Mutating an antibody Fv against flagellar FliJ

The target is the flagellar FliJ protein from Candidatus Midichloriaceae.

Target sequence: MKIEINTEYKQINSLKRIVKNLNNEISNLIIEKNNIIKIIDTLNIKLKNLIKEIEEEKTLSKQILNFEFGKFFELSKQKMNKIIDEKDLNKSKLELLIEDLKTKYDEQKKYENLLEKSKDRIDYANNLTEQKHLDEISQHRHIQNKF

Starting Fv, numbered sequentially along each chain: VH: QVQLVQSGAEVKKPGASVKVSCKASGYTISKYRHSWVRQAPGQGLEWMGVIFPDGDTEYAQKLQGRVTMTTDTSTSTAYMELRSLRSDDTAVYYCARNQNRVISVWGQGTTVTVSS VL: DIQMTQSPSSLSASVGDRVTITCRASEDISEFLSWYQQKPGKAPKLLIYAADFLKTGVPSRFSGSGSGTDFTLTISSLQPEDFATYYCQQSLTGSTFGQGTKLEIK

Structure prediction before any mutation:
Amino acid sequence: MKIEINTEYKQINSLKRIVKNLNNEISNLIIEKNNIIKIIDTLNIKLKNLIKEIEEEKTLSKQILNFEFGKFFELSKQKMNKIIDEKDLNKSKLELLIEDLKTKYDEQKKYENLLEKSKDRIDYANNLTEQKHLDEISQHRHIQNKF
Amino acid sequence: QVQLVQSGAEVKKPGASVKVSCKASGYTISKYRHSWVRQAPGQGLEWMGVIFPDGDTEYAQKLQGRVTMTTDTSTSTAYMELRSLRSDDTAVYYCARNQNRVISVWGQGTTVTVSS
Amino acid sequence: DIQMTQSPSSLSASVGDRVTITCRASEDISEFLSWYQQKPGKAPKLLIYAADFLKTGVPSRFSGSGSGTDFTLTISSLQPEDFATYYCQQSLTGSTFGQGTKLEIK
């Protein structure tokens, strides 16, 4: 009984360390995820501003004779493609991180369940010991009452 | 669980065509890009192309005109067809799932042998 | 077309060694670079994406660095299971793989 309980406490301590490490890994992944979302948001703003700039120059080109809109548009298209490429890179990072997080959450749940089962086995062992102690007290009290 | 399972080995003669299938499970095939990559015996990896969720494709310049990539959402299967086969098309052909631009999950490969 | 050149083509190293494999792009590919491990008879496995992001489940002894045209894959303490061929891949314009680096453990 004592040896089995001590072994179970060692397992609980090991599982607690594993869960703690998983919590730290999950926290770090969430921080990275949030940073990537901020980068995507910034790139979306840059894209919206570029589109607005193109429309303003298009309007201006209709009002000014000999305005060379074609070179401006070509350079703006190159700028737009670079923003889209950078968004795609960050979307790739985000999709992979989200799947990584799902994997880590599943692993955390597995070890939390193992931890709960180990705690239940200790509770069961303690209840058997306490029941044995109560039976001994009841038996001892019965003997005393005869005297 | 994400998994790609490819069709079995093929032996073909020069001039024939081959169509390799790639059954996807554990995800919705139409939500991801899918790449095809081949590897000749003793050689490195060669990118063949990608099919996008909307059915658009981008092929390696070397293969333009000889390759067709499709998906069938009702069977969750991607296909790659290579026409006018030559002996130097002998290779292991892989399908793969992209997460956007990154190839993340690979099929087991399909050996295609082109011999006279 | 963007060409990817790996160096060295093959490498022998001992367990516990620090190993560095390099990959050079013919033009600026920013961080659009991934690294793959391939063991004989098996499909490639993603190790690193976006130049320096480690795929979950890949041992932390693997790391990537670089941006633009010059990239490195580092194994900080080589293990017997790291015997494989390693490939870099650019994904900015279409895609291109390097020719591969065969790592032999002695």
């Amino acid at each position: 009984m004592k040896i089995e309980i001590n072994t179970e406490y060692k397992q609980i301590n090991s599982l607690k360390r594993i869960v703690k490490n998983l919590n730290n890994e999950i926290s770090n992944l969430i921080i990275e995820k949030n940073n990537i979302i901020k980068i995507i948001d910034t790139l979306n703003i840059k894209l919206k501003n570029l589109i607005k700039e193109i429309e303003e120059e298009k309007t201006l080109s209709k009002q000014i004779l000999n305005f060379e809109f074609g070179k401006f548009f070509e350079l703006s298209k190159q700028k737009m493609n670079k923003i889209i490429d950078e968004k795609d890179l960050n979307k790739s990072k985000l999709e992979l991180l989200i799947e990584d997080l799902k994997t880590k959450y599943d692993e955390q749940k597995k070890y939390e369940n193992l931890l709960e089962k180990s705690k239940d086995r200790i509770d069961y062992a303690n209840n058997l010991t306490e029941q044995k102690h109560l039976d001994e007290i009841s038996q001892h009290r019965h003997i005393q009452n005869k005297f | 669980q994400v998994q790609l399972v490819q069709s079995g080995a093929e032996v073909k003669k020069p001039g024939a065509s081959v169509k390799v299938s790639c059954k996807a499970s554990g995800y919705t095939i139409s939500k991801y890009r899918h790449s095809w990559v081949r590897q000749a015996p003793g050689q490195g990896l060669e990118w063949m192309g990608v099919i996008f969720p909307d059915g658009d494709t981008e092929y390696a310049q070397k293969l333009q005109g000889r390759v067709t990539m499709t998906t069938d959402t009702s069977t969750s299967t991607a296909y790659m067809e290579l026409r006018s086969l030559r002996s130097d098309d002998t290779a292991v052909y892989y399908c793969a799932r992209n997460q956007n631009r990154v190839i993340s999950v690979w099929g087991q490969g399909t050996t295609v042998t082109v011999s006279s | 077309d963007i060409q990817m050149t790996q160096s060295p083509s093959s490498l022998s190293a001992s367990v516990g060694d620090r190993v560095t494999i390099t990959c050079r792009a013919s033009e600026d590919i920013s961080e659009f670079l991934s690294w793959y491990q391939q063991k004989p008879g098996k499909a490639p496995k993603l190790l690193i994406y976006a130049a320096d992001f480690l795929k979950t489940g890949v041992p932390s002894r693997f790391s990537g660095s670089g941006s633009g045209t010059d990239f490195t894959l580092t194994i900080s303490s080589l293990q017997p299971e790291d015997f494989a061929t390693y490939y870099c891949q650019q994904s900015l314009t279409g895609s291109t793989f390097g020719q591969g680096t065969k790592l032999e453990i002695k």

All structures here, and all effects on binding, are computed rather than measured.

The first variant combines heavy-chain Arg33→Trp + light-chain Tyr49→Arg, and predicted affinity falls sharply against the starting design, which remains the incumbent. Heavy-chain Arg33 in CDR-H1 forms a salt bridge with target Asp88, while the framework tyrosine lies against target Lys93 and Leu96. The variant cannot be placed reliably on FliJ. Removing a charge pair and putting arginine beside a lysine could both cost something, but their effects cannot be separated.

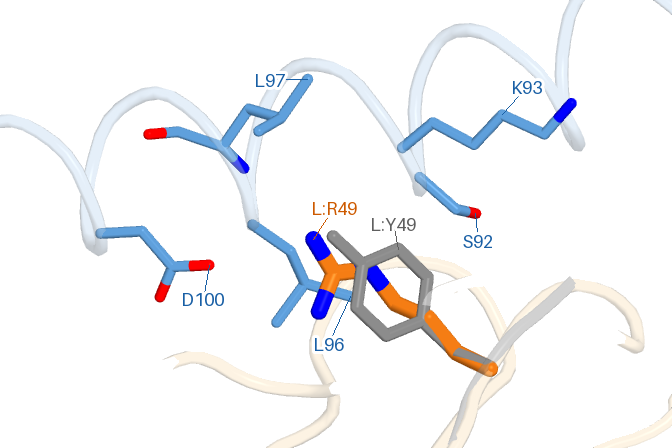
Light-chain Tyr49→Arg is overlaid on the earlier pose near target Lys93 and Leu96, with the old side chain gray, the new one orange and target residues blue. In every panel, a dashed line is a polar contact in that particular model; the text counts only contacts that most of the models share.

Light-chain Phe53→Thr, in CDR-L2, is computed to be strongly unfavorable. The phenylalanine rests against target Lys93, and with threonine no dependable binding geometry emerges. Lysine has a long hydrocarbon stem beneath its charge, which a broad ring probably covers better than a short polar side chain.

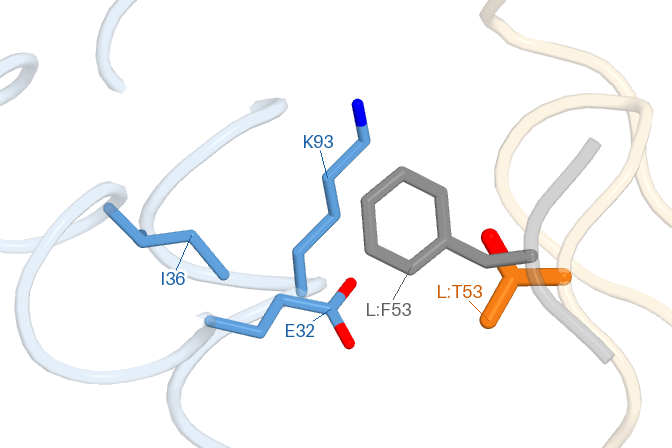
Light-chain Phe53→Thr is shown with target Glu32, Ile36 and Lys93.

Light-chain Tyr49→Phe + Phe53→Val comes out far behind in the prediction. Both original rings touch target Lys93, and the variant has no trustworthy docking arrangement. Since both replacements are hydrophobic, greasiness alone seems insufficient for this patch.

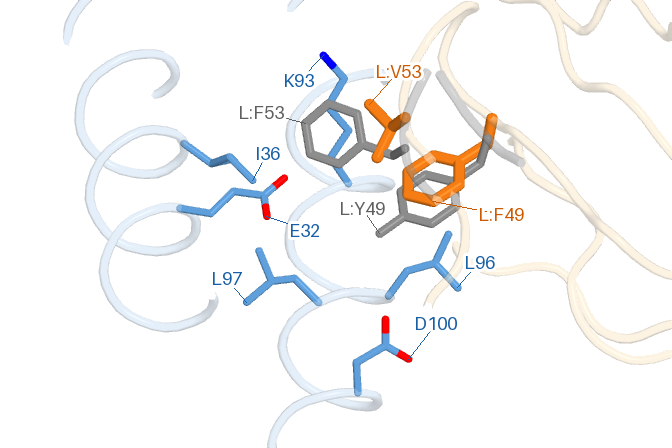
Light-chain Tyr49→Phe + Phe53→Val appears beside target Glu32, Lys93 and Leu96.

With light-chain Thr56→His in CDR-L2, predicted affinity is essentially unchanged, and the incumbent stays. Threonine hydrogen-bonds to target Asp100. Histidine gives up that bond but lies against target Asp100, Thr103 and Lys104, while heavy-chain Gln99 loses its bond to the backbone of target Glu95. The wider contact may offset the missing polar interactions.

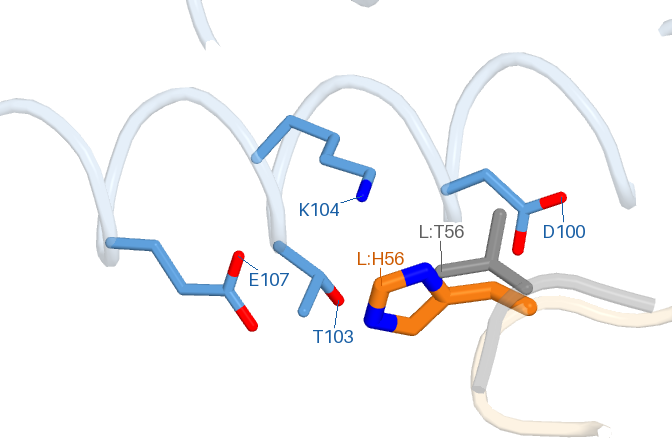
Light-chain Thr56→His is drawn with target Asp100, Thr103 and Lys104.

Light-chain Glu31→Ile + Phe32→Tyr, both in CDR-L1, is expected to hurt binding badly. In the incumbent, the glutamate pairs with target Lys93 and the phenylalanine contacts target Asp85 and Leu89. The variant's placement is too uncertain to read new contacts. The lost charge, the added hydroxyl or both could be responsible.

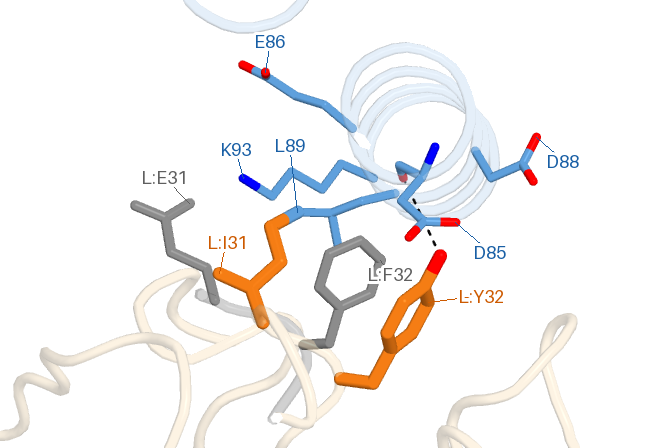
Light-chain Glu31→Ile + Phe32→Tyr is shown near target Asp85, Leu89 and Lys93.

Light-chain Tyr49→Phe on its own is predicted to impair binding severely. Only a hydroxyl is removed from the ring that meets target Lys93 and Leu96, yet a reliable bound arrangement disappears. The hydroxyl apparently matters, although it has no identified hydrogen bond, so the contacts do not explain why. This mutation could also account for the earlier result with light-chain Phe53→Val.

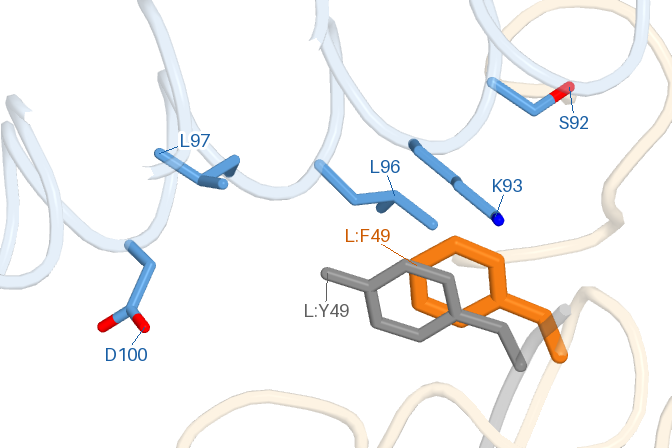
Light-chain Tyr49→Phe appears with target Ser92, Lys93 and Leu96.

For heavy-chain Gln99→Phe, in CDR-H3, predicted affinity falls. Glutamine hydrogen-bonds to target Glu99 and the backbone of target Glu95. The ring keeps contact with target Glu95 and Leu96 but can make neither bond. Neighboring heavy-chain Asn100 also loses its contact with target Asp88 and its backbone bond to target Glu95, suggesting that the extra bulk disturbs the loop.

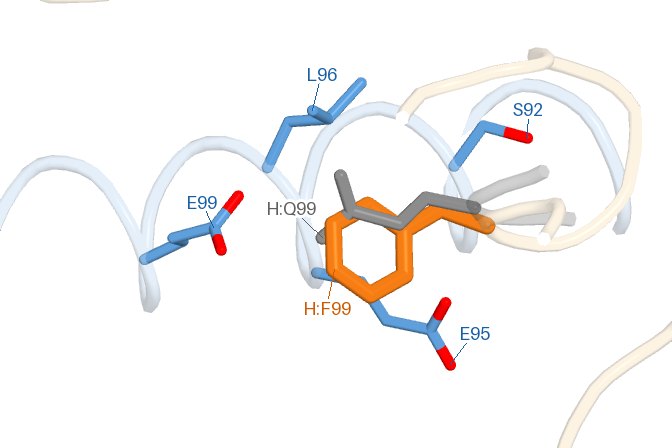
Heavy-chain Gln99→Phe is drawn beside target Glu95, Leu96 and Glu99.

Light-chain Ser30→Arg is predicted to improve binding, and this variant becomes the incumbent. The CDR-L1 serine has no consistent contact with FliJ, whereas arginine reaches target Asp85 to form a salt bridge. A long, positive side chain plausibly suits this acidic stretch of helix. Light-chain Ala50 also gains contact with target Leu89. The gain comes even though light-chain Glu31 loses its bridge to target Lys93 and heavy-chain Gln99 loses its bond to the target Glu95 backbone.

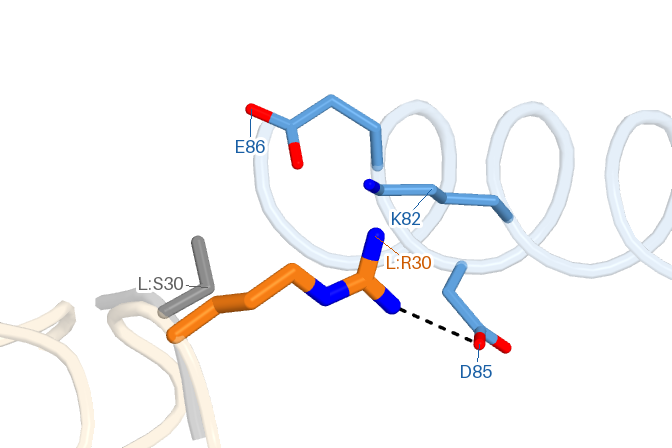
Light-chain Ser30→Arg is shown with target Lys82, Asp85 and Glu86.

With light-chain Glu31→Gly + Leu92→Lys, predicted affinity rises, and both mutations join light-chain Arg30 in the new incumbent. The glutamate being replaced sits near target Glu86, so removing it probably relieves repulsion. Glycine only grazes target Leu89, and the CDR-L3 lysine makes less contact with target Asp85 than leucine does.

The heavy-chain contacts shift too. Heavy-chain Asn100 gains hydrogen bonds to the side chain and backbone of target Asp88, while heavy-chain Arg33 loses its bridge there. Heavy-chain Gln99 recovers its bond to the target Glu95 backbone but drops those to target Ser92 and Glu99. Neither mutation can be credited alone.

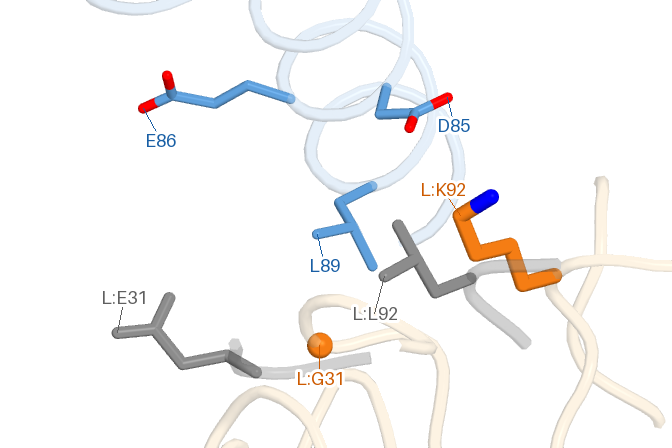
Light-chain Glu31→Gly + Leu92→Lys appears near target Asp85, Glu86 and Leu89.

Heavy-chain Tyr32→Arg + light-chain Tyr49→Gln comes out behind that incumbent in the prediction. The CDR-H1 position is peripheral, with tyrosine brushing target Glu99 and Lys102, and arginine brushing target Glu95. The glutamine still meets target Lys93 and Leu96 and adds a hydrogen bond to target Ser92. However, heavy-chain Asn100 and Val102 lose contact with target Lys91 and Leu96, respectively. Looser CDR-H3 packing may outweigh the new bond, whichever mutation causes it.

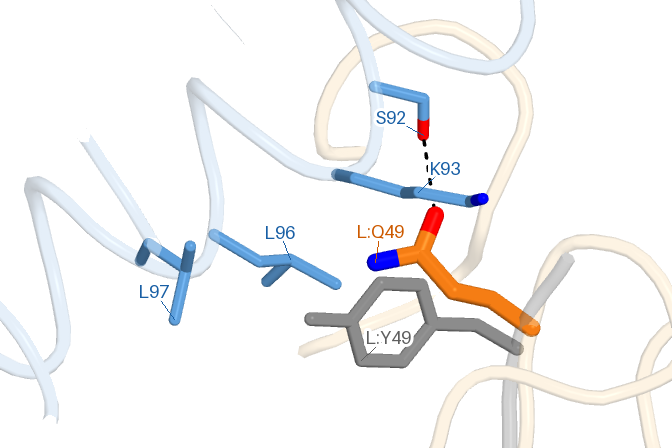
Light-chain Tyr49→Gln is drawn with target Ser92, Lys93 and Leu96.

Heavy-chain Gln99→Ala is computed to be about neutral and is not carried forward. Alanine loses the bond to the target Glu95 backbone but still touches that residue and target Leu96. Meanwhile, heavy-chain Ser104 gains a hydrogen bond to target Glu99, and light-chain Leu46 meets target Leu96. Neighbors seem able to compensate for a small residue here more readily than for phenylalanine, though the two are tested in different backgrounds.

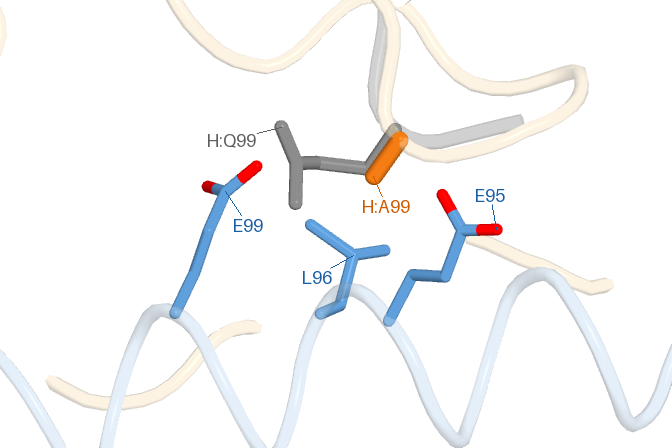
Heavy-chain Gln99→Ala is shown beside target Glu95, Leu96 and Glu99.

With heavy-chain Arg101→Ser + light-chain Phe53→Leu, predicted affinity falls steeply. The CDR-H3 arginine lies against target Asp88 and forms a salt bridge with it, whereas serine offers only a hydrogen bond to target Ser92. Leucine keeps the ring's contact with target Lys93 but not with target Glu32, and light-chain Ala50 parts from target Lys93. The lost charge pair and the thinner packing are both plausible causes.

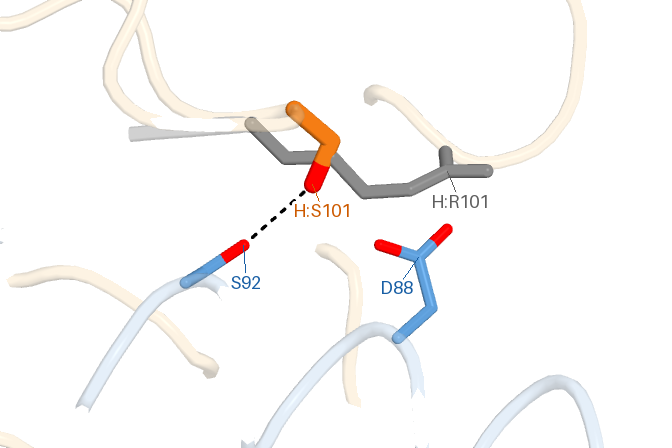
Heavy-chain Arg101→Ser appears with target Asp88 and Ser92.

Light-chain Gly31→Leu + Thr56→Ala is computed to be highly unfavorable. Leucine settles against target Leu89, and alanine touches target Asp100 without threonine's hydrogen bond. Heavy-chain Asn100 loses its bonds to target Asp88, and light-chain Arg30 leaves target Lys82. Yet new salt bridges link heavy-chain Arg101 and light-chain Lys92 to target Asp85, and light-chain Arg30 to target Glu86.

These mixed changes do not readily explain so large a drop. Histidine at light-chain position 56 also lacks the hydrogen bond without an evident penalty, so the disturbance at heavy-chain Asn100 may matter more.

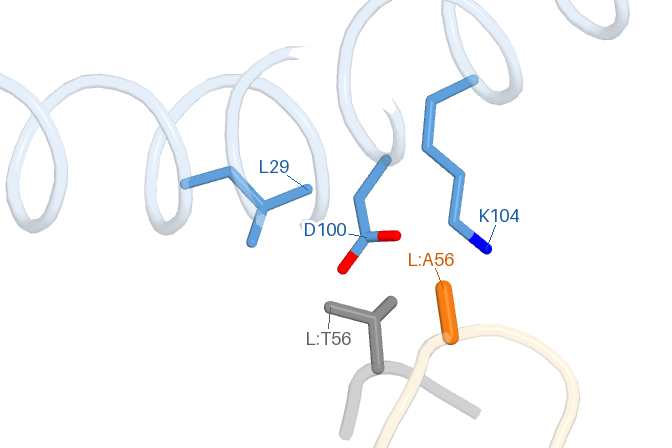
Light-chain Thr56→Ala is drawn near target Leu29, Asp100 and Lys104.

Light-chain Ala50→Tyr, in CDR-L2, is expected to hurt binding greatly. Alanine fits against target Lys93, while the tyrosine variant finds no convincing position on FliJ. With light-chain Tyr49 and Phe53 already around that lysine, there is probably no room for another ring.

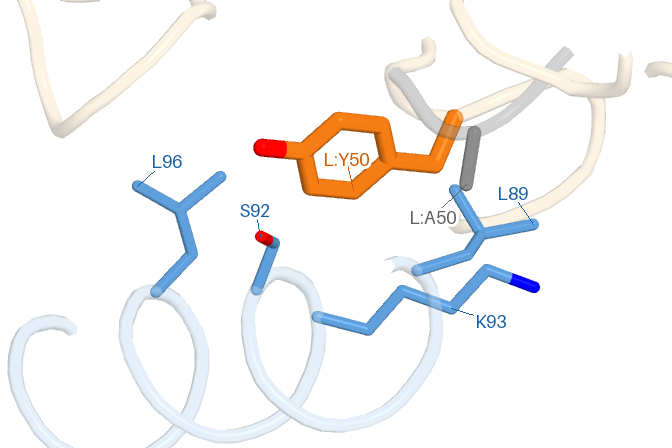
Light-chain Ala50→Tyr is shown with target Leu89, Ser92 and Lys93.

Light-chain Gly31→Lys comes out roughly level in the prediction, so glycine stays. Lysine rests against target Leu89, presumably through its hydrocarbon stem, but forms no salt bridge. The position evidently has space for a long side chain, though filling it brings no clear benefit.

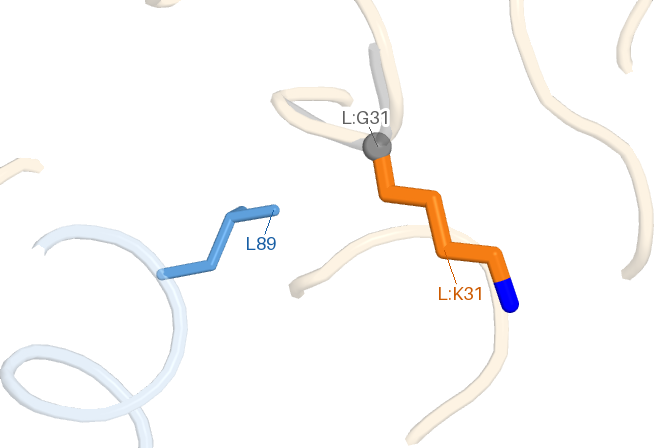
Light-chain Gly31→Lys appears beside target Leu89.

Heavy-chain Asn100→Asp + light-chain Gly31→Lys is predicted to impair binding, and the incumbent stands. The lysine again meets target Leu89 and is neutral alone, which points to the CDR-H3 mutation. Aspartate keeps the contacts with target Lys91, Ser92 and Glu95 but loses the hydrogen bonds to target Asp88. That fits the chemistry, since an amide that donates hydrogen bonds becomes a carboxylate that cannot, next to another negative charge.

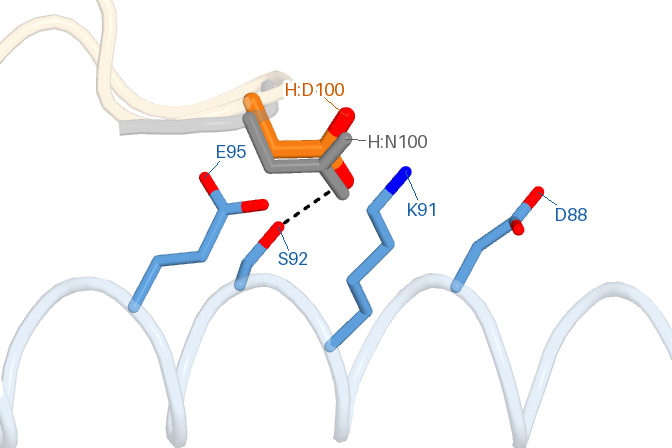
Heavy-chain Asn100→Asp is drawn with target Asp88, Lys91, Ser92 and Glu95.

The best design overall carries light-chain Ser30→Arg + Glu31→Gly + Leu92→Lys. It comes out far ahead of the start in the prediction, with moderate confidence in its modelled interface.

Final Fv: VH: QVQLVQSGAEVKKPGASVKVSCKASGYTISKYRHSWVRQAPGQGLEWMGVIFPDGDTEYAQKLQGRVTMTTDTSTSTAYMELRSLRSDDTAVYYCARNQNRVISVWGQGTTVTVSS VL: DIQMTQSPSSLSASVGDRVTITCRASEDIRGFLSWYQQKPGKAPKLLIYAADFLKTGVPSRFSGSGSGTDFTLTISSLQPEDFATYYCQQSKTGSTFGQGTKLEIK

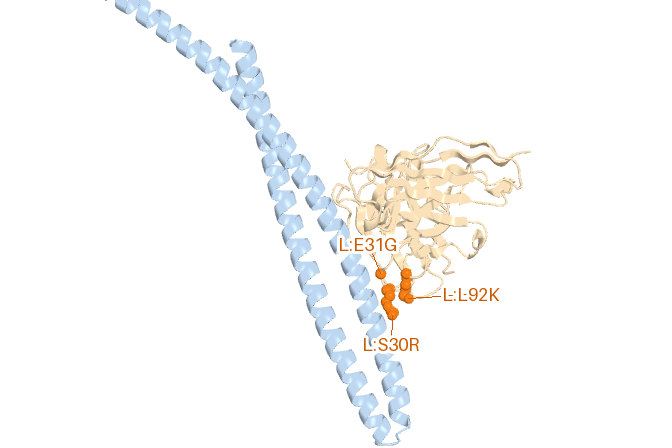
The whole final complex shows the target in pale blue and the binder in pale orange, with side chains that differ from the start as orange spheres.

Against this helical face of FliJ, the predictions favor positive side chains opposite the exposed acids: light-chain Arg30 at target Asp85, heavy-chain Arg101 at target Asp88, heavy-chain Arg97 at target Glu99 and light-chain Lys55 at target Asp100, although the last two are untested by mutation. They also favor a neutral hydrogen-bond donor at heavy-chain position 100. Around target Lys93 and Leu96, they prefer light-chain Tyr49 with its hydroxyl, a small light-chain Ala50 and an aromatic light-chain Phe53. Heavy-chain Val102 and light-chain Phe32 add packing against target Leu96 and Leu89, respectively.

The predictions tolerate lysine at light-chain position 31, histidine at light-chain position 56 and alanine at heavy-chain position 99. They argue against acids near target Glu86 or Asp88, large rings at light-chain position 50 or heavy-chain position 99, and trimming the aromatics around target Lys93. Extra salt bridges alone do not guarantee higher predicted affinity, so check what each mutation does to the existing CDR-H3 contacts.